# A helical minibinder against an SsgA family regulator

The target was an SsgA family sporulation and cell division regulator, and the starting design was a 65-residue minibinder with three helices. The design could not be placed on the target with any certainty. All structures and binding effects described here are inferred by computation, not observed.

Target sequence: MSVVEQYARAHILTDGDLPDQDDGGAIPVVLRYDPQLDPSKVCVALPGRGGRASGSREWTFSRELLEQGLRAPAGSGEVRVWPCGRVQAVVEFHSPQGCSVVQFENKALIRFLRRTYAATAQPVAH

Starting binder: QSSEGKRLVRIMLKVFGRMAKEYGDTPAIRRLKKEMKRLFKDMKKHDFSYEEVMEMWERMMEVFD

A model of the two together, with the target as the first chain:
Amino acid sequence: MSVVEQYARAHILTDGDLPDQDDGGAIPVVLRYDPQLDPSKVCVALPGRGGRASGSREWTFSRELLEQGLRAPAGSGEVRVWPCGRVQAVVEFHSPQGCSVVQFENKALIRFLRRTYAATAQPVAH
Amino acid sequence: QSSEGKRLVRIMLKVFGRMAKEYGDTPAIRRLKKEMKRLFKDMKKHDFSYEEVMEMWERMMEVFD
């Protein structure tokens, strides 16, 4: 019913065709779930170059893929998710500009998934 | 030669490089960096399977836990 949107701190390790000078700082990545558009899918949006929003990049992929990737490597289409020990995960996002590799904390992804299930388990009349 | 193993090792080295930088210069981190250098050399001579990379990943991640 309602859209779930969450900022997650993440680190971009490689960003497509850009030189490998990304820094060490965490950046806010948007996690979004809109069950009215597609209840089986989630969306991840990276900020544009230099952090400005007008160049945002988005990938939409199955929620199940994200869940599976937290336990064992899983991939489909443009997205692949790799567990990284017990507390982190790495997500590969493919585009015509190459592969962007982003590191997340598992807790942020798990919290997002829980919120997406709560959003669909609460049918609100009116 | 190109394989999934080499790509995974490169990703792993980038992840651990960033994490090591965040944690600072400690004896555990210095040992981790030495292991990372050895792994980088070994991947030029040996193509690791996915499972081998994930085992190395798990062990190295415990340095940060």

Each step mutated the best binder so far, called the reference, and was judged against it.

## Step 1: M61L

Adding M61L to the binder was predicted to make little difference to binding. In the variant's model, L61 on helix 3 rested against the target's C84 and G85, but exchanging one sizeable nonpolar side chain for another brought no clear benefit. The starting design remained the reference.

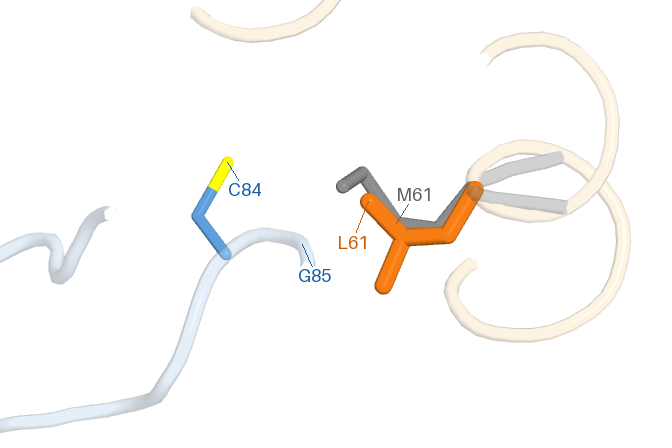
M61L near target C84 and G85, with the old binder laid onto the new pose, the old side chain gray, the new one orange and target residues blue. In every panel, a dashed line is a polar contact in that particular model; the description keeps to bonds found in a majority of the models.

## Step 2: M61T and D65N

With M61T and D65N present, the binder's predicted hold tightened greatly. Where there had been no reliable placement, T61 now lay against target C84, and the terminal N65 leaned on target R86 and hydrogen-bonded to its backbone. Compact threonine may let the helix approach closely, while asparagine offers a hydrogen-bond donor that aspartate lacks. Neither mutation was tested alone, and both entered the reference.

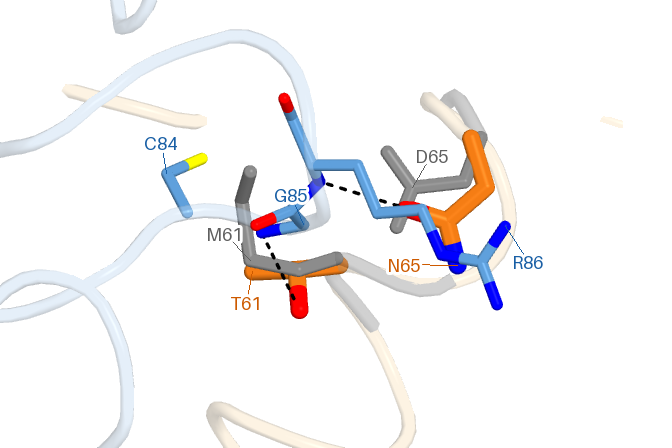
M61T and D65N beside target C84, G85 and R86, with the old binder laid onto the new pose.

## Step 3: F48M

Following F48M, modelled binding was greatly enhanced. Neither side chain at this loop position touched the target consistently, so the effect was presumably indirect. Elsewhere, binder M12 reached target W82, K14 hydrogen-bonded to the backbone of target L13, and Y50 hydrogen-bonded to target E92. Binder M19 lost contact with Q88, and W57 with P83 and V90. Flexible methionine may have allowed the helices to settle differently. F48M was carried forward.

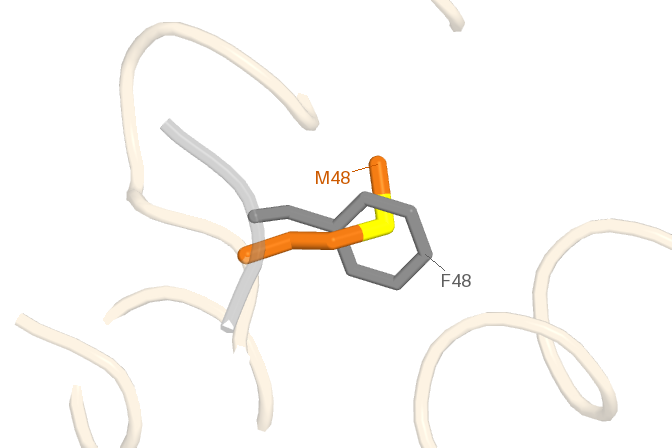
F48M, with no target residue near enough to be drawn.

## Step 4: E58R

E58R left computed binding essentially where it was. E58 on helix 3 had lain against target P73, whereas arginine found no lasting partner. The glutamate's contact and charge therefore seemed dispensable. The mutation was not kept.

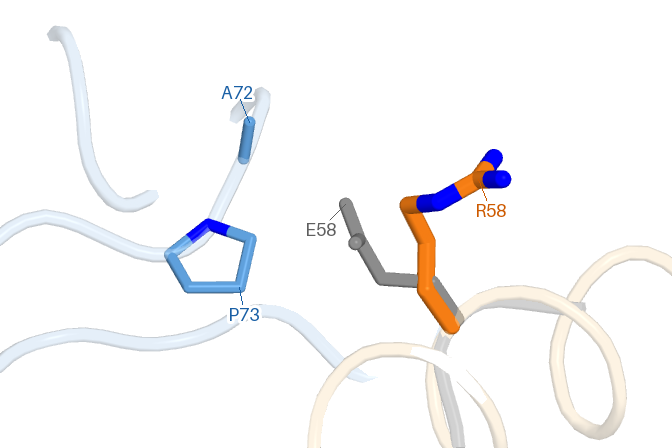
E58R near target A72 and P73.

## Step 5: K21H and T61Y

Together, K21H and T61Y sharply diminished predicted affinity, and the variant had no dependable placement. K21 on helix 1 had only grazed target D22, but T61 had sat against C84 and hydrogen-bonded to the backbone of G85. A tyrosine ring plausibly could not fit so near that backbone, although K21H may have contributed. Both were discarded.

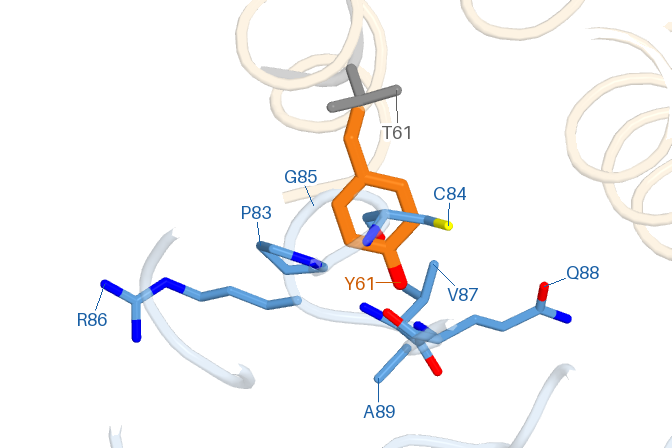
T61Y beside target P83 through A89, with the variant laid onto the earlier design's pose.

## Step 6: I11E and Y23N

Incorporating I11E and Y23N was expected to reduce affinity greatly. On helix 1, I11 had covered target W82 and V101, and Y23 had covered V87; the variant no longer docked convincingly. Both mutations put polar groups where nonpolar surfaces had met, and burying them would cost favorable contacts with water. Their shares of the loss could not be separated, and neither was kept.

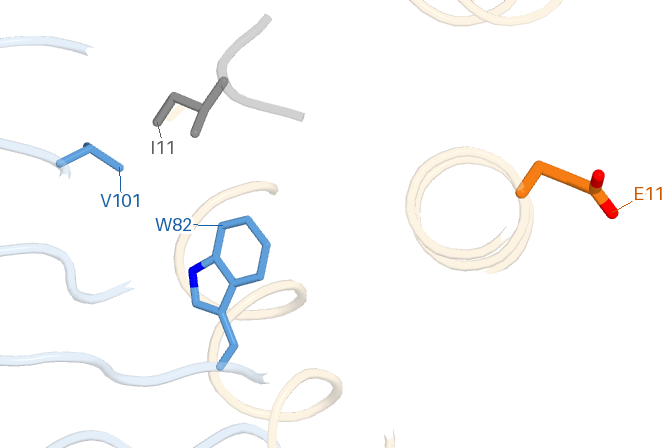
I11E near target W82 and V101, with the variant laid onto the earlier design's pose.

## Step 7: E22R

Adding E22R made binding no different to speak of in the prediction. Binder E22 on helix 1 had been close to the similarly charged target E105, and R22 turned that pairing into a salt bridge. Water may have screened both the repulsion and the attraction, as it often does at the rim of an interface. The reference kept E22.

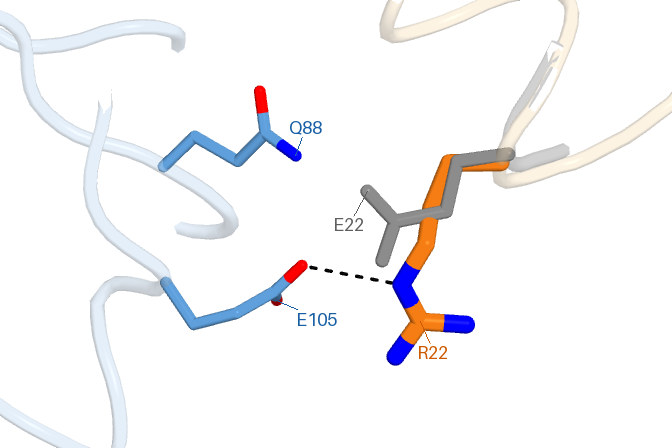
E22R near target Q88 and E105.

## Step 8: M54V

With M54V in place, the predicted hold stayed about the same. Like methionine, valine on helix 3 touched target P73 and W82, suggesting that a smaller nonpolar residue sufficed. Nearby contacts were traded: binder I11 and M12 left W82 while Y50 reached it, and K14 lost its bond to target L13. The reference was unchanged.

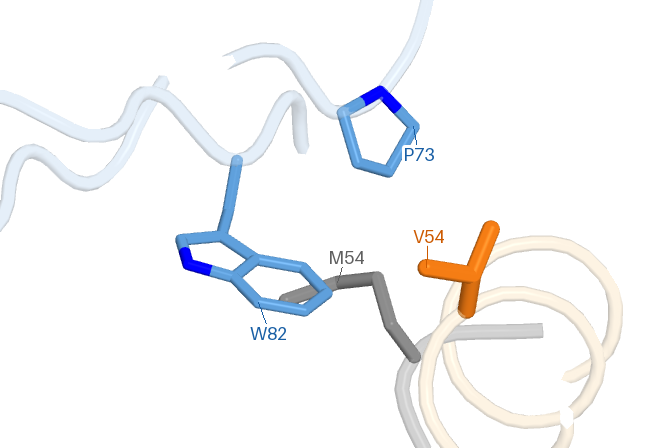
M54V against target P73 and W82.

## Step 9: V15I

Following V15I, computed binding was greatly reduced. V15 on helix 1 had nestled against target L13 and V90; isoleucine kept both and also touched W82. These contacts alone did not explain the loss. One possibility was that the space was already filled, so that even one more carbon strained the fit. Valine was retained.

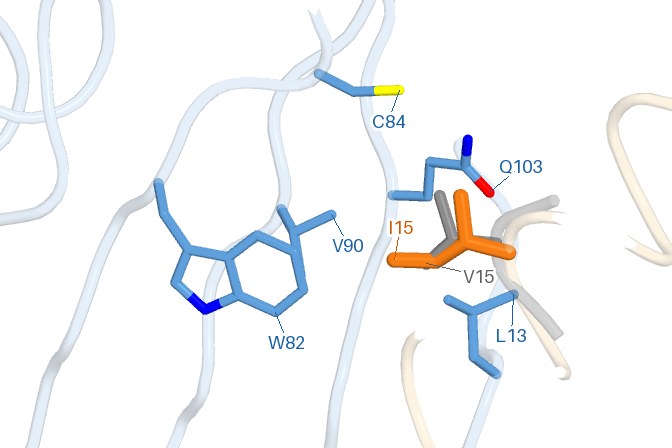
V15I among target L13, W82, C84, V90 and Q103.

## Step 10: L8V and F64V

L8V and F64V pushed predicted binding steeply downward. V8 on helix 1 still reached target W82, as leucine had. In the binder's tail, however, F64 had covered target V87 and formed a backbone-to-backbone hydrogen bond with R86, and V64 kept neither. Binder W57 and T61 also left C84. The phenyl ring may have pinned the tail in place, but L8V could not be cleared of a role. Both were dropped.

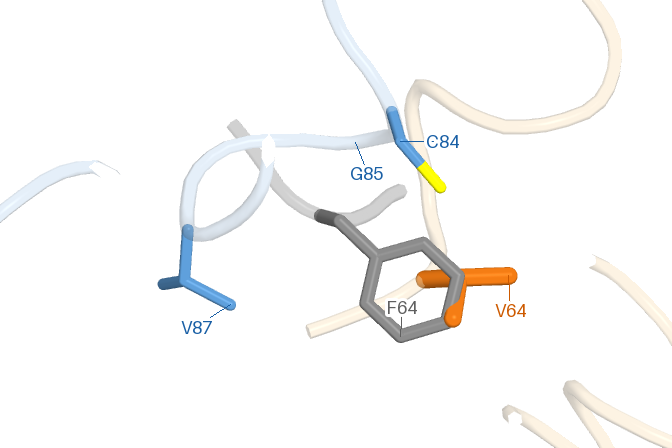
F64V near target C84, G85 and V87.

## Step 11: V15Y and E58P

V15Y with E58P appeared to diminish affinity severely in the model. Y15 kept target V90, reached C84 and Q103 and hydrogen-bonded to Q88, but lost L13. P58 gave up the contact with target P73, and binder I11 and M12 slipped off W82. Crowding at position 15 would agree with the V15I result, while proline, lacking a backbone NH, could have distorted helix 3. Neither was adopted.

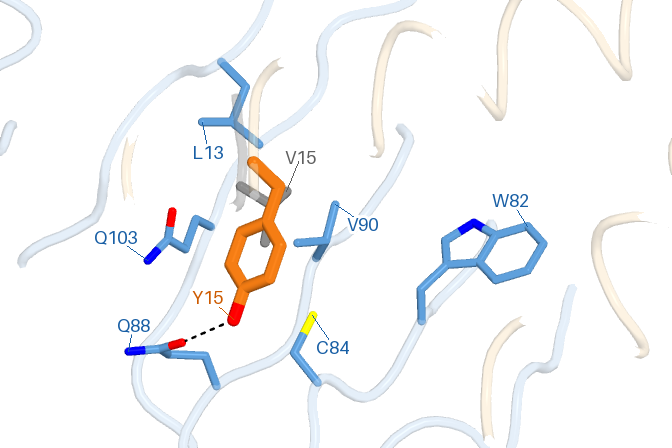
V15Y among target L13, W82, C84, Q88, V90 and Q103.

## Step 12: Y23K and M54V

Incorporating Y23K and M54V greatly reduced the expected affinity. V54 again touched target P73 and W82, but K23 did not replace the contact between Y23 and target V87, and binder R18 lost a hydrogen bond to target H11. Because M54V alone had been about neutral, Y23K was the likely cause: a flexible, charged chain is a poor substitute for a ring lying on valine. The reference stood.

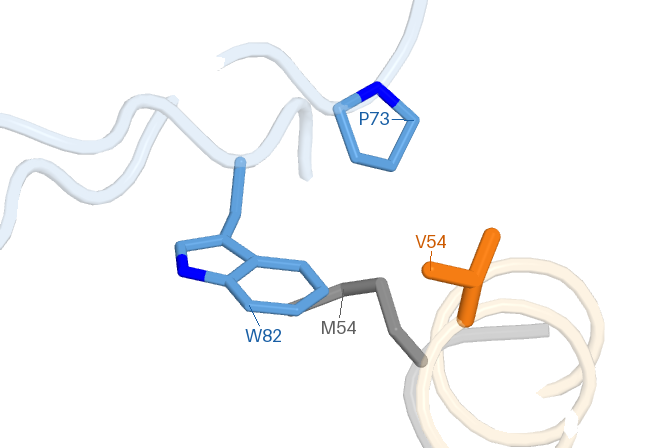
M54V beside target P73 and W82.

## Step 13: I11L and W57R

Adding I11L and W57R was predicted to make binding far weaker, with no trustworthy docking position. I11 had contacted target W82 and V101. W57 on helix 3 had lain against W82 and C84 while hydrogen-bonding to the backbone of P83. Arginine can donate such a bond but lacks the broad nonpolar face of tryptophan, making it the likelier culprit, though leucine's different branching may also have mattered. Both were set aside.

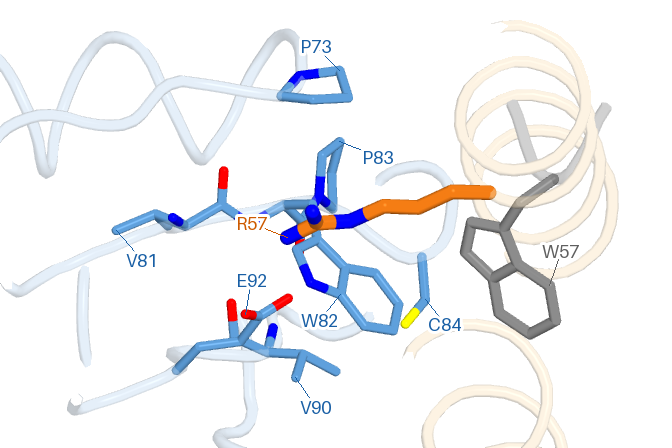
W57R near target P73, V81 through C84, V90 and E92, with the variant laid onto the earlier design's pose.

## Step 14: M12E

Once M12E was present, the modelled hold loosened greatly. M12 on helix 1 had rested on target W82, whereas the glutamate variant found no secure position. Losing that contact had been tolerated with M54V, so the greater penalty probably came from placing a carboxylate beside a buried aromatic ring. M12 stayed.

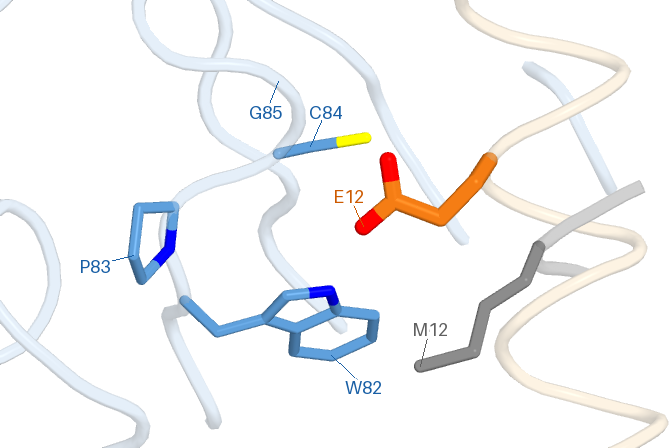
M12E near target W82, P83, C84 and G85.

## Step 15: W57M

Following W57M, predicted binding fell sharply and the binder's placement became uncertain. Methionine preserved nonpolar character but offered neither the flat ring that had met target W82 and C84 nor an NH for the backbone of P83. Hydrophobicity alone was apparently not enough here. W57 was retained.

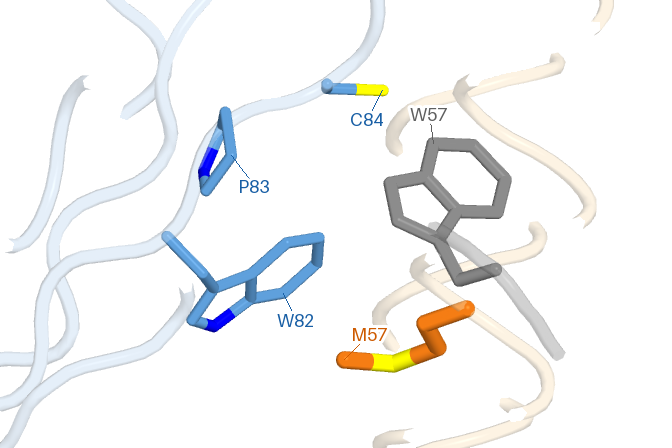
W57M near target W82, P83 and C84.

## Step 16: K37E and E58Y

K37E and E58Y pushed computed binding plainly upward. Position 37 on helix 2 had no persistent target contact before or after. Whereas E58 had touched only target P73, Y58 spread across A72, P73 and P83 and hydrogen-bonded to the backbone of R71. Aromatic rings sit well against prolines, so tyrosine offered the more direct explanation, although it was never tested alone. Both mutations were kept.

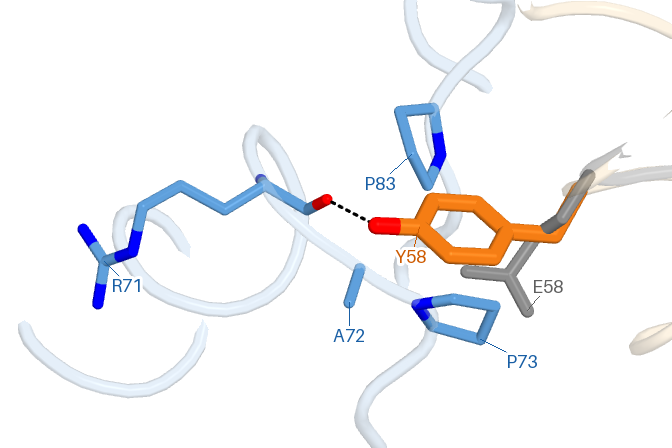
E58Y beside target R71, A72, P73 and P83.

## The final design

The best design carried K37E, F48M, E58Y, M61T and D65N. It was predicted to bind far better than the start, through a well-defined interface.

Final binder: QSSEGKRLVRIMLKVFGRMAKEYGDTPAIRRLKKEMERLFKDMKKHDMSYEEVMEMWYRMTEVFN

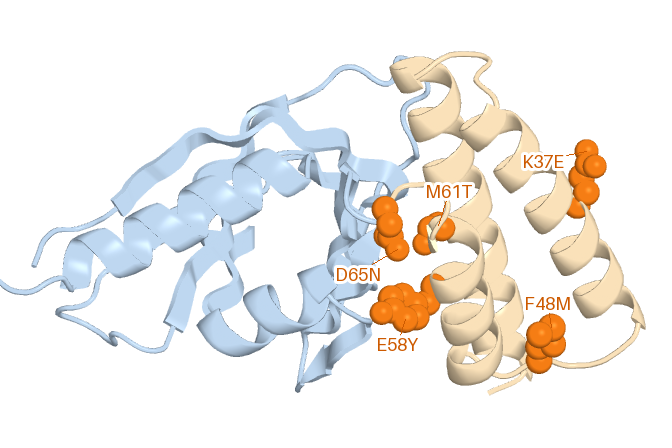
The final complex, with the target pale blue, the binder pale orange and side chains that differ from the start as orange spheres.

## What this target wants from a binder

The predictions favored nonpolar cover for the target's strands around W82, supplied by binder L8, I11, M12, V15, M54 and W57. Within that group, they favored tryptophan at 57, methionine over glutamate at 12, and nothing larger than valine among the residues tried at 15. Position 54 accepted methionine or valine.

Around this center, the favored design placed aromatic Y23 and F64 on target V87, and Y58 against P73 and P83. It also hydrogen-bonded to exposed target backbone through K14, W57, Y58, T61 and F64, with compact threonine at 61 and asparagine at 65 favored as a pair. Binder R18 and Y50 added bonds to target H11 and E92, while M48 seemed to help from outside the interface.

The predictions argued against charges on the nonpolar face, against removing its aromatic rings and, less certainly, against a bulky ring at 61 or proline in helix 3. A new salt bridge to target E105 brought no evident gain, suggesting that close fit mattered more than charge pairing at the rim.